Nanobody Mutations Against a KTSC Domain-Containing Protein

The surface that the nanobody covers on its target, a KTSC domain-containing protein, is a mixed one: the face of a helix, the edge of a strand and the loops beside them, with greasy patches set among charged and polar groups. The structures and every effect on binding described here are computed by a prediction model; none has been measured in a laboratory.

Target sequence: MKMKTQVVKKDYIVGCLFFMKKMRGEMMERTEVSSSNIESIGYDESKKILEIEFKRGDVYQYKDVPDNIFQNLLRASSHGKYFNVHIKDKYPTIKIN

Starting nanobody sequence: QVQLVEYGGGSVQAGGYLRLSCVASGSTDRLNIMGWYRQAPGKERELVASILGATSTKYADSVKGRFTISRDNAKNTVYLQMNSLKPEDTAVYYCAAREFYPSGETYWGQGTQVTVSS

In silico complex, binder last:
């Protein structure tokens, strides 16, 4: 697969690998989701770090988030409601922007 | 291992509708993303629609407003409702699935033929 542009692409399957600020290596890849409050979600399984970009533009990292919590966030019928109930104020949190 | 099987292909007149389904079996608990691609003879395989989780969707511009992807995670099944079909929708339609993580493997079904006659 050839290296693609840093622009978010419209395909979750094939294009999931090709965007964001990957040139620095320290930025987490995030994937757009359909939510009134959340723009995109990323997760580093090895470090247990969940990264959420909100529609307002803020980006937060949540530390020590287990994989099952992340999986349930993806499966939730409302990403925002799941976040508020199970993630917000439950994990060490930093704003990274 | 994951196996994907497509159902619902067939022939229909222009303006008609079809509903495709794709059933996933095997190690399916981390299949975060599922979708539909299509390939017409002599053309490259192209995205039709994809869905992350149960609600986050993306569509090719050529099908927006006509096609709807949906997913039943309890049944490990993804659907494609195809309305207002056109002859240019004629293709083999493939189900695809993968994990969220970049290292995840992408799985493909064998495909189902959709033929739309004028």
């Amino acid at each position: 697969m050839k290296m693609k542009t840093q622009v978010v692409k419209k395909d979750y399957i094939v294009g999931c690998l090709f965007f964001m600020k990957k040139m620095r290596g320290e930025m987490m890849e995030r994937t757009e989701v359909s939510s009134s409050n959340i723009e995109s979600i990323g997760y580093d399984e090895s470090k247990k770090i969940l990264e959420i970009e909100f529609k307002r533009g803020d980006v937060y990292q949540y530390k020590d988030v287990p994989d099952n919590i992340f999986q349930n966030l993806l499966r939730a019928s409302s990403h925002g409601k799941y976040f508020n109930v199970h993630i917000k104020d439950k994990y060490p949190t930093i704003k990274i922007n | 291992q994951v196996q994907l099987v497509e159902y619902g292909g067939g022939s229909v007149q222009a303006g008609g509708y079809l509903r495709l389904s794709c059933v996933a079996s095997g190690s399916t608990d981390r299949l975060n993303i599922m979708g539909w691609y299509r390939q017409a003879p002599g053309k490259e395989r192209e995205l039709v629609a994809s869905i992350l989780g149960a609600t986050s969707t993306k569509y090719a511009d050529s099908v927006k407003g006509r096609f709807t992807i949906s997913r039943d995670n309890a049944k490990n099944t993804v659907y494609l409702q195809m309305n207002s079909l056109k002859p240019e929708d004629t293709a083999v339609y493939y189900c695809a699935a993968r994990e969220f993580y970049p290292s995840g493997e992408t799985y493909w079904g064998q495909g189902t033929q959709v033929t739309v006659s004028s």

Numbers count along each chain as shown, not by an antibody scheme. On the target, F70, Q71 and L74 lie on the helix, Y43 and D44 on a strand, and T31 to S34 in a loop. In the starting model, binder CDR3 residues F100 and Y101 cover the helix and strand, CDR1 residue N32 meets the helix, and CDR2 runs along the loop. Each design below carries its mutations on the running best.

Design 1. The mutations are D29L, S50N and F100L. In the starting model, D29 (CDR1) makes a backbone H-bond to target R75, S50 (CDR2) packs against Y12, and F100 (CDR3) packs against T31, G42, F70 and L74. Predicted binding is reduced, and the starting design stays the running best. The model settles on no reliable placement, so new contacts cannot be read. Leucine's smaller side chain may fill less of the greasy patch at 100, but the three changes are not separated.

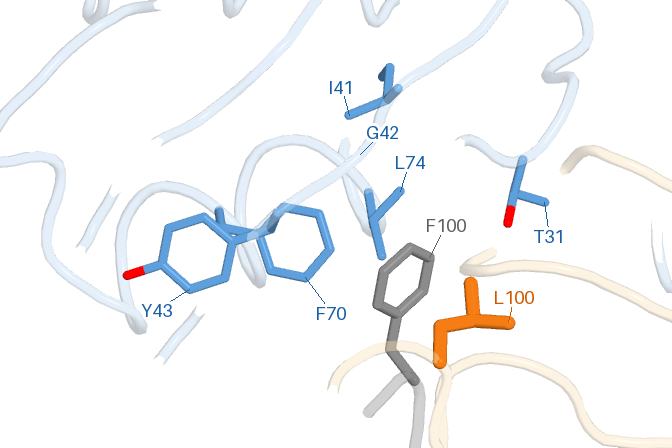
Close-up of F100L, with the old side chain in gray, the new one in orange and target residues, including T31, F70 and L74, in blue. Only one of the repeated predictions is pictured each time, with dashes for its possible hydrogen bonds; some don't hold up in repeat predictions, and the text doesn't count them.

Design 2. This one combines N32Q, T55S and Y101T. N32 H-bonds to target Q71 and packs on L74; T55 (CDR2) rests on S77; Y101 packs against Y43, E45 and F70 and H-bonds to D67 and Q71. The calculation disfavors the combination, which is not carried forward. Its placement is too uncertain for contacts to be compared. A likely factor is the loss of tyrosine's ring, which threonine cannot replace.

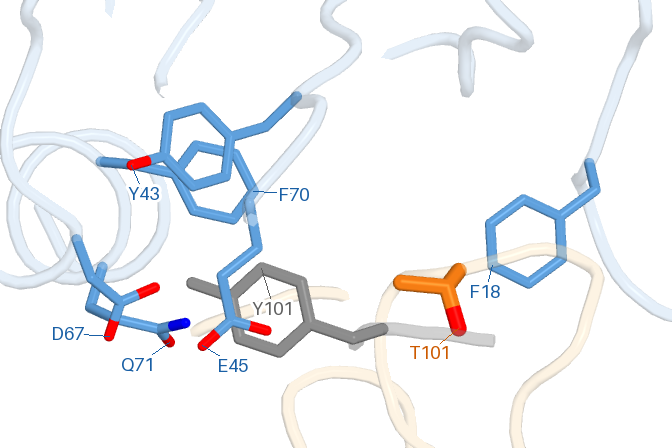
Close-up of Y101T, with target residues Y43, E45, D67, F70 and Q71.

Design 3. N32Q is paired with S50Y. The asparagine bonds to Q71 and packs on L74, while S50 sits against Y12. Predicted binding falls again, and the running best is unchanged. No dependable pose emerges. Glutamine keeps the amide group of asparagine, so the chemistry at 32 offers no obvious explanation, and the cause stays open.

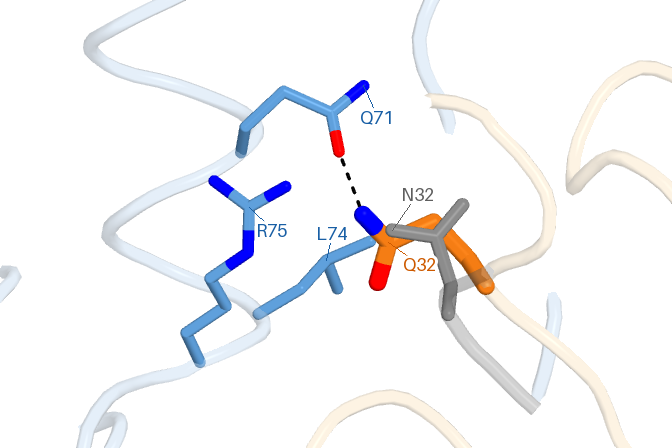
Close-up of N32Q, with target residues Q71, L74 and R75.

Design 4. Here T55V joins P102Q. T55 packs on S77, and P102 (CDR3) only grazes E29. Predicted binding is improved, and this design becomes the running best. V55 now packs on both S77 and H79, Q102 H-bonds to E29, and the unchanged R98 gains an H-bond to the backbone of I13. Glutamine's polar side chain can form an H-bond that proline's cannot, which may contribute; the share of each mutation is unknown.

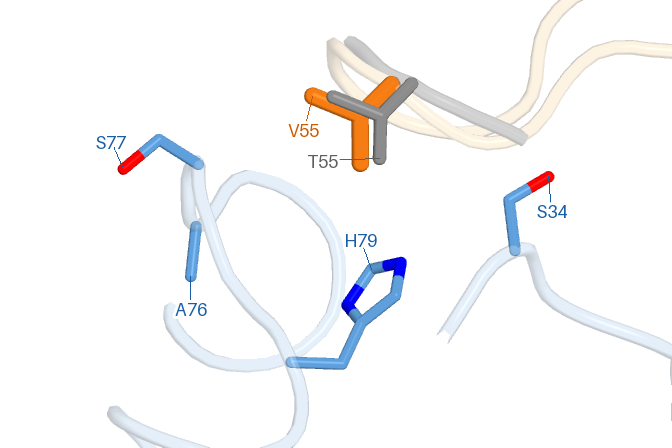
Close-up of T55V, with target residues S34, A76, S77 and H79.

Design 5. The mutations are N32H and F100M. N32 still bonds to Q71 and packs on L74, and F100 now packs on T31, F70 and L74. The calculation favors the pair, which is carried forward. H32 keeps both of the asparagine's contacts, while M100 holds those of the phenylalanine and adds I41. R98 gains an H-bond to T31, though R30 loses its salt bridge with D67 and V55 its packing on H79. Methionine's flexible, greasy chain may suit this patch.

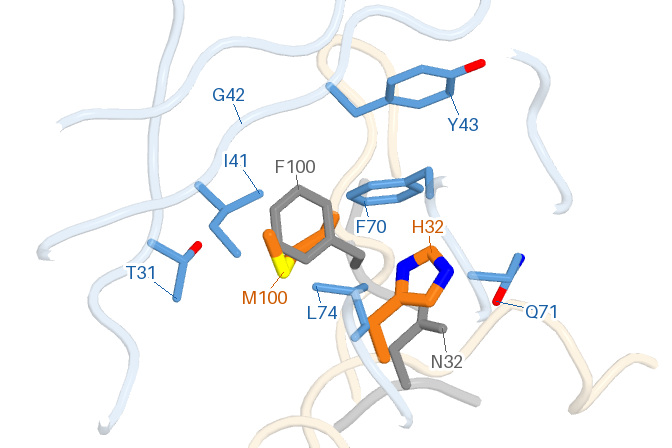
Close-up of N32H and F100M, with target residues T31, I41, F70, Q71 and L74.

Design 6. Three mutations come together: V55W, Q102M and S103H. V55 packs on S77. Q102 packs on M28, E29 and D44, its side chain H-bonds to the backbone of E29 and Y43, and its own backbone bonds to E45; S103 H-bonds to E45. Predicted binding improves, making this the running best. The pose shifts. W55 still packs on S77, M102 packs on D44 and bonds through its backbone to Y43 and E45, and H103 makes a backbone H-bond to E45. M100 no longer packs on F70. These contacts do not clearly explain the gain.

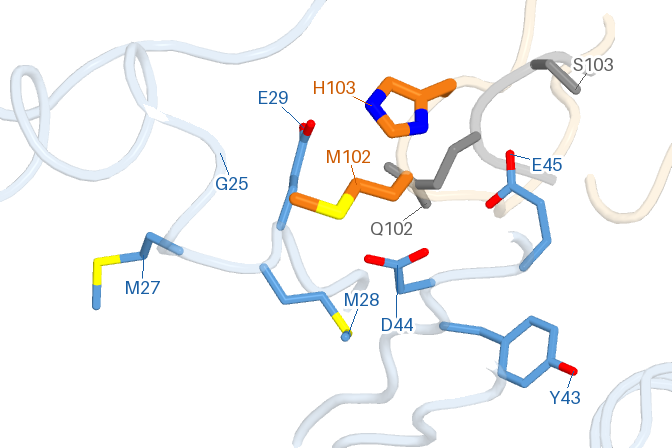
Close-up of Q102M and S103H, with target residues M28, E29, Y43, D44 and E45.

Design 7. W55D is tried with S56N. W55 packs on S77, and the side chain of S56 H-bonds to the backbone of S34. Predicted binding is strongly reduced, so the running best stands. D55 scarcely meets S77, whereas N56 keeps the S34 bond, packs on S34 and adds an H-bond to H79. The pose also shifts, and the backbone bonds from 102 and 103 to E45 disappear. Swapping a broad aromatic ring for a small charged group is a plausible cause.

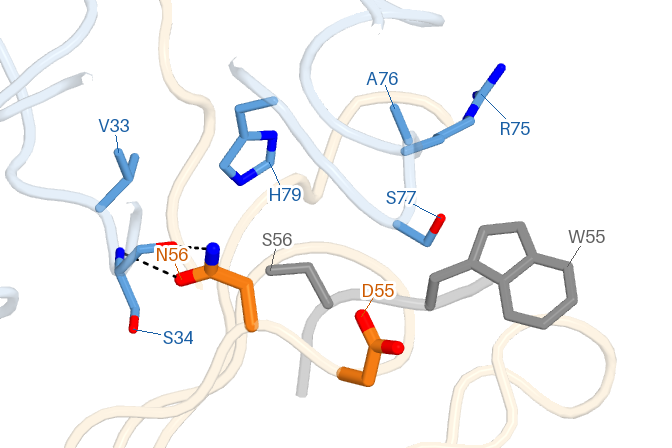
Close-up of W55D and S56N, with target residues S34, S77 and H79.

Design 8. H32Q and W55V are the changes. H32 packs on L74 and W55 on S77. The result is a reduction in predicted binding, and neither mutation is kept. Yet Q32 still packs on L74 and V55 on S77, and in the shifted pose R30 gains a salt bridge with E45 while Y37 H-bonds to the backbone of Y12 and I13. The contacts therefore do not account for the loss.

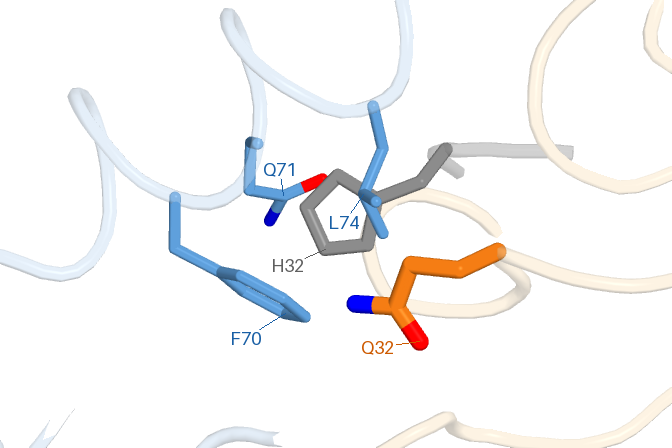
Close-up of H32Q, with target residues F70, Q71 and L74.

Design 9. This design carries S50Y, M100A and H103G. S50 has no steady target contact in the running best, M100 packs on T31 and L74, and H103 makes a backbone H-bond to E45. The calculation disfavors it heavily, and the running best remains. Y50 does find contacts, packing on L17 and H-bonding to the backbone of E32, but A100 only skims its neighbors, and the backbone bond of G103 moves to E29. Alanine's short side chain probably leaves the greasy patch poorly filled.

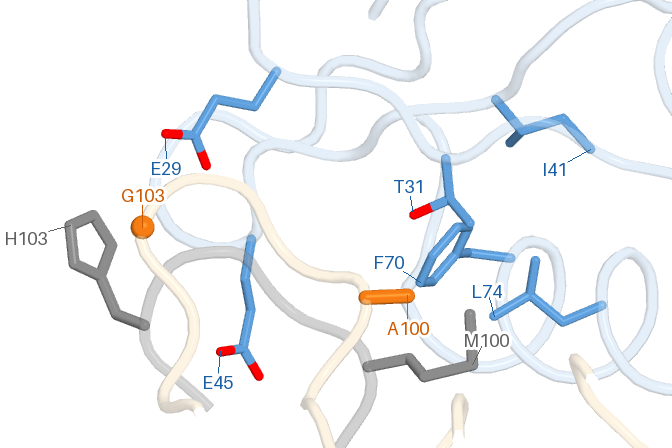
Close-up of M100A and H103G, with target residues E29, T31, E45, F70 and L74.

Design 10. The pair is S56N and R98H. S56 H-bonds to the backbone of S34, and R98 H-bonds to T31. Predicted binding is reduced; the running best does not change. N56 packs on S34 and H-bonds to both S34 and H79, but H98 holds no steady contact, and the backbone bonds from 102 and 103 to E45 are lost. Histidine is shorter than arginine, which may explain the lost T31 bond.

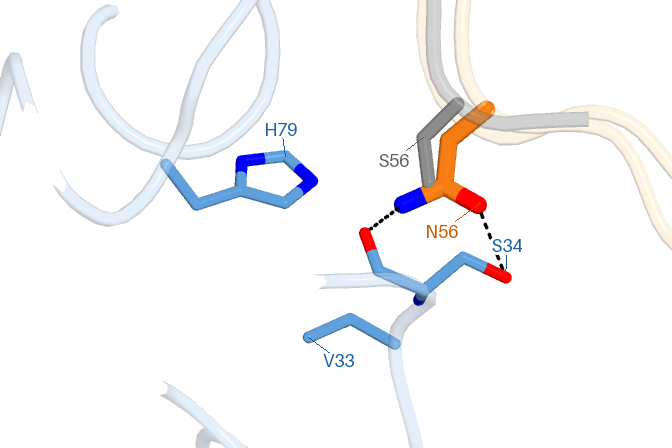
Close-up of S56N, with target residues V33, S34 and H79.

Design 11. D29Y, L52F and G53L are combined. D29 lies close to Q71 and R75 with little real contact, L52 (CDR2) packs on V33 and L74, and G53 just reaches L74. Predicted binding drops, and the running best is retained. Y29 packs on Q71 and R75 and L53 on L74 and R75, but F52 keeps only V33, while W55 loses S77 and S56 loses its bond to S34. The added bulk may push CDR2 out of its earlier place.

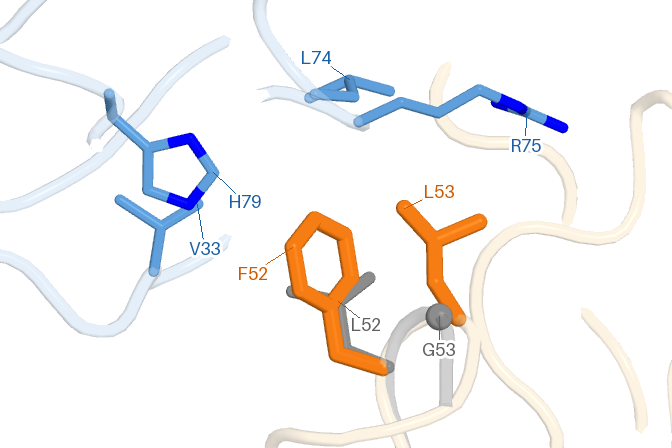
Close-up of L52F and G53L, the old binder laid onto the new pose, with target residues V33, L74, R75 and H79.

Design 12. The mutations are L52T and M100L. L52 packs on V33 and L74, M100 on T31 and L74. Predicted binding is much reduced, and both are dropped. T52 makes only glancing contact, and L100 keeps T31 but not L74. R98 trades its T31 bond for a salt bridge with E29, and W55 gains an H-bond to the backbone of R75. Less greasy surface against L74 is the likeliest reason.

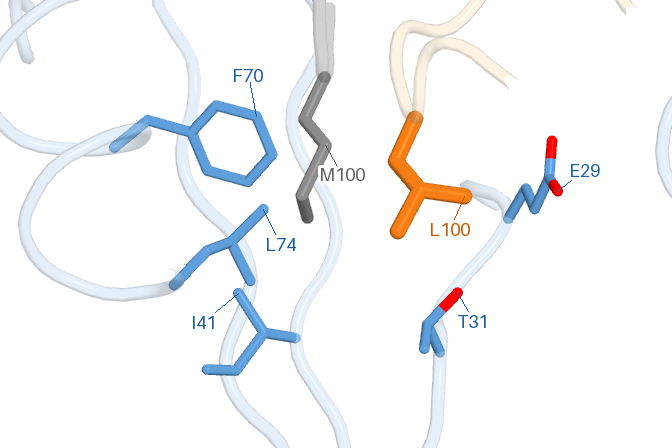
Close-up of M100L, with target residues T31, I41, F70 and L74.

Design 13. S56H is joined by G104L. S56 bonds to the backbone of S34, and G104 (CDR3) lies near E45 with hardly any contact. The calculation strongly disfavors the pair, leaving the running best in place. No trustworthy pose results. Both new side chains are much larger than the old ones, so crowding is possible.

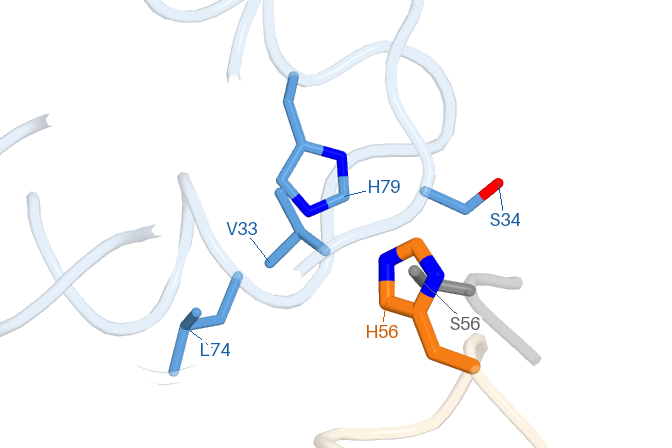
Close-up of S56H, with target residues V33, S34, L74 and H79.

Design 14. Two glycines change: G53D and G104D. The first brushes L74, the second E45. Predicted binding is greatly reduced, and the running best holds. The placement is again unreliable. D104 would bring a negative charge near the negative E45, a possible handicap, though G104L also fares badly without any charge.

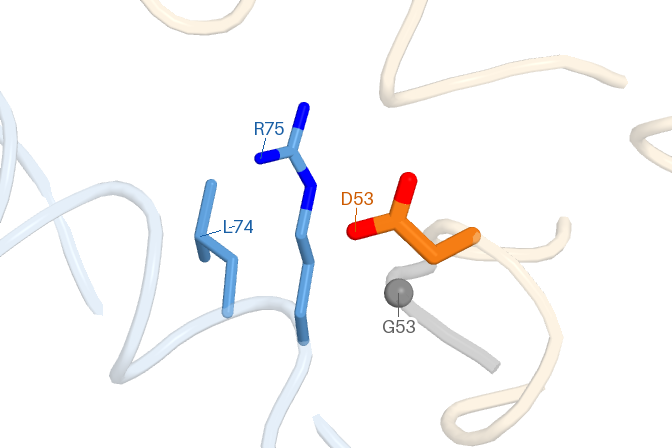
Close-up of G53D, with target residues L74 and R75.

Design 15. D29Y, L52S and Y101R are made together. D29 sits near Q71 and R75, L52 packs on V33 and L74, and Y101 packs on Y43, E45, D67 and F70 while H-bonding to D67 and Q71. Predicted binding is far lower, and nothing is carried forward. The model offers no firm pose. Arginine could attract the acidic E45 and D67, but it lacks tyrosine's ring, which may matter more.

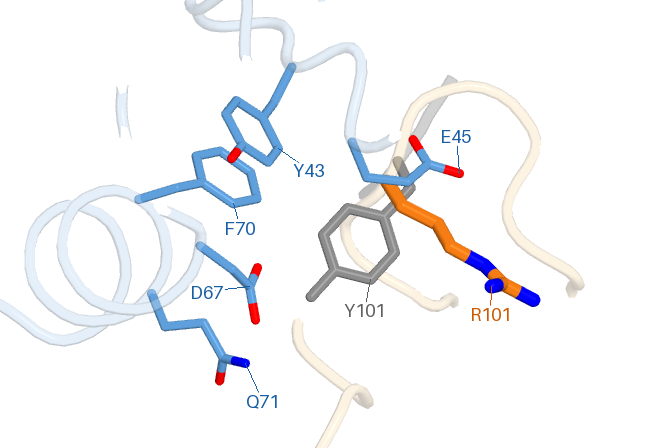
Close-up of Y101R, the variant laid onto the earlier design's pose, with target residues Y43, E45, D67, F70 and Q71.

Design 16. The changes are H32Y, M100F and Y101R. H32 packs on L74, M100 on T31 and L74, and Y101 has the same broad set of contacts as before. This combination is also strongly disfavored, and the running best stays. Its pose is unresolved. Loss of the tyrosine at 101 is again a reasonable suspect, but the effects of Y32 and F100 cannot be separated from it.

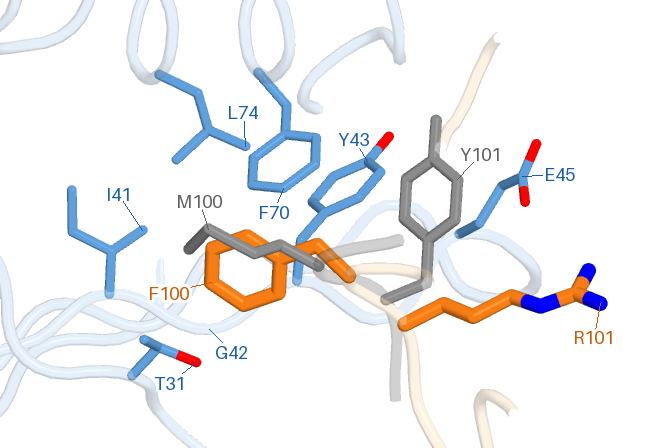
Close-up of M100F and Y101R, with target residues T31, Y43, E45, F70 and L74.

The best design overall is therefore Design 6, which carries N32H, T55W, F100M, P102M and S103H relative to the start. The calculation favors it by a large margin over the starting nanobody, with moderate confidence in the interface.

Final nanobody sequence: QVQLVEYGGGSVQAGGYLRLSCVASGSTDRLHIMGWYRQAPGKERELVASILGAWSTKYADSVKGRFTISRDNAKNTVYLQMNSLKPEDTAVYYCAAREMYMHGETYWGQGTQVTVSS

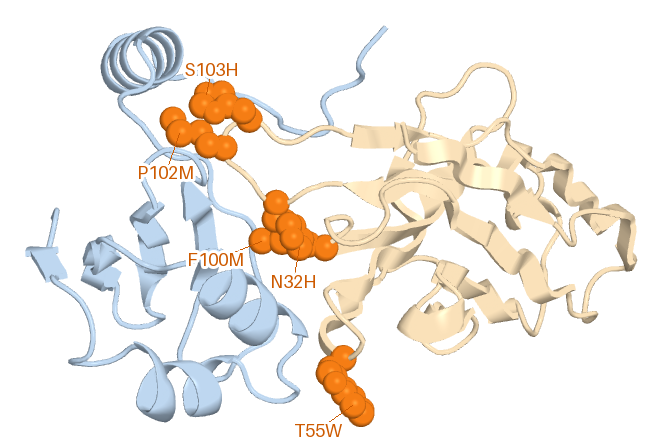
The whole final complex, target in pale blue and binder in pale orange, with the side chains that differ from the start shown as orange spheres.

What the predictions favor for this target is a greasy and aromatic core ringed by polar contacts. Because every design changes more than one residue, each lesson is provisional. At 101, tyrosine serves both needs, packing around Y43 and F70 and H-bonding to D67 and Q71; every design with threonine or arginine there does worse. At 100, a long, flexible methionine facing T31 and L74 is favored, and leucine and alanine appear only in weaker designs. Phenylalanine serves in the start but does poorly when returned alongside other changes.

In CDR2, leucine at 52 suits V33 and L74, and its replacements by phenylalanine, threonine and serine all sit in losing combinations. Position 55, beside S77, seems to want a greasy side chain, with tryptophan in the best design and aspartate a poor prospect. Serine at 56 is best kept: asparagine gains contacts there without a better prediction. At 32, histidine against L74 is preferred to glutamine, which fails in each combination tried. K58 is never varied, but its salt bridge with E32 is worth keeping, as is arginine at 98 for its bond to T31.

At 102 and 103, methionine and histidine hold the strand edge near Y43 and E45, largely through their backbones. The predictions advise against side chains on the glycines at 53 and 104, bulk at 50, and trading greasy contacts for charge. Added contacts alone are a weak guide, since several losing designs gain them.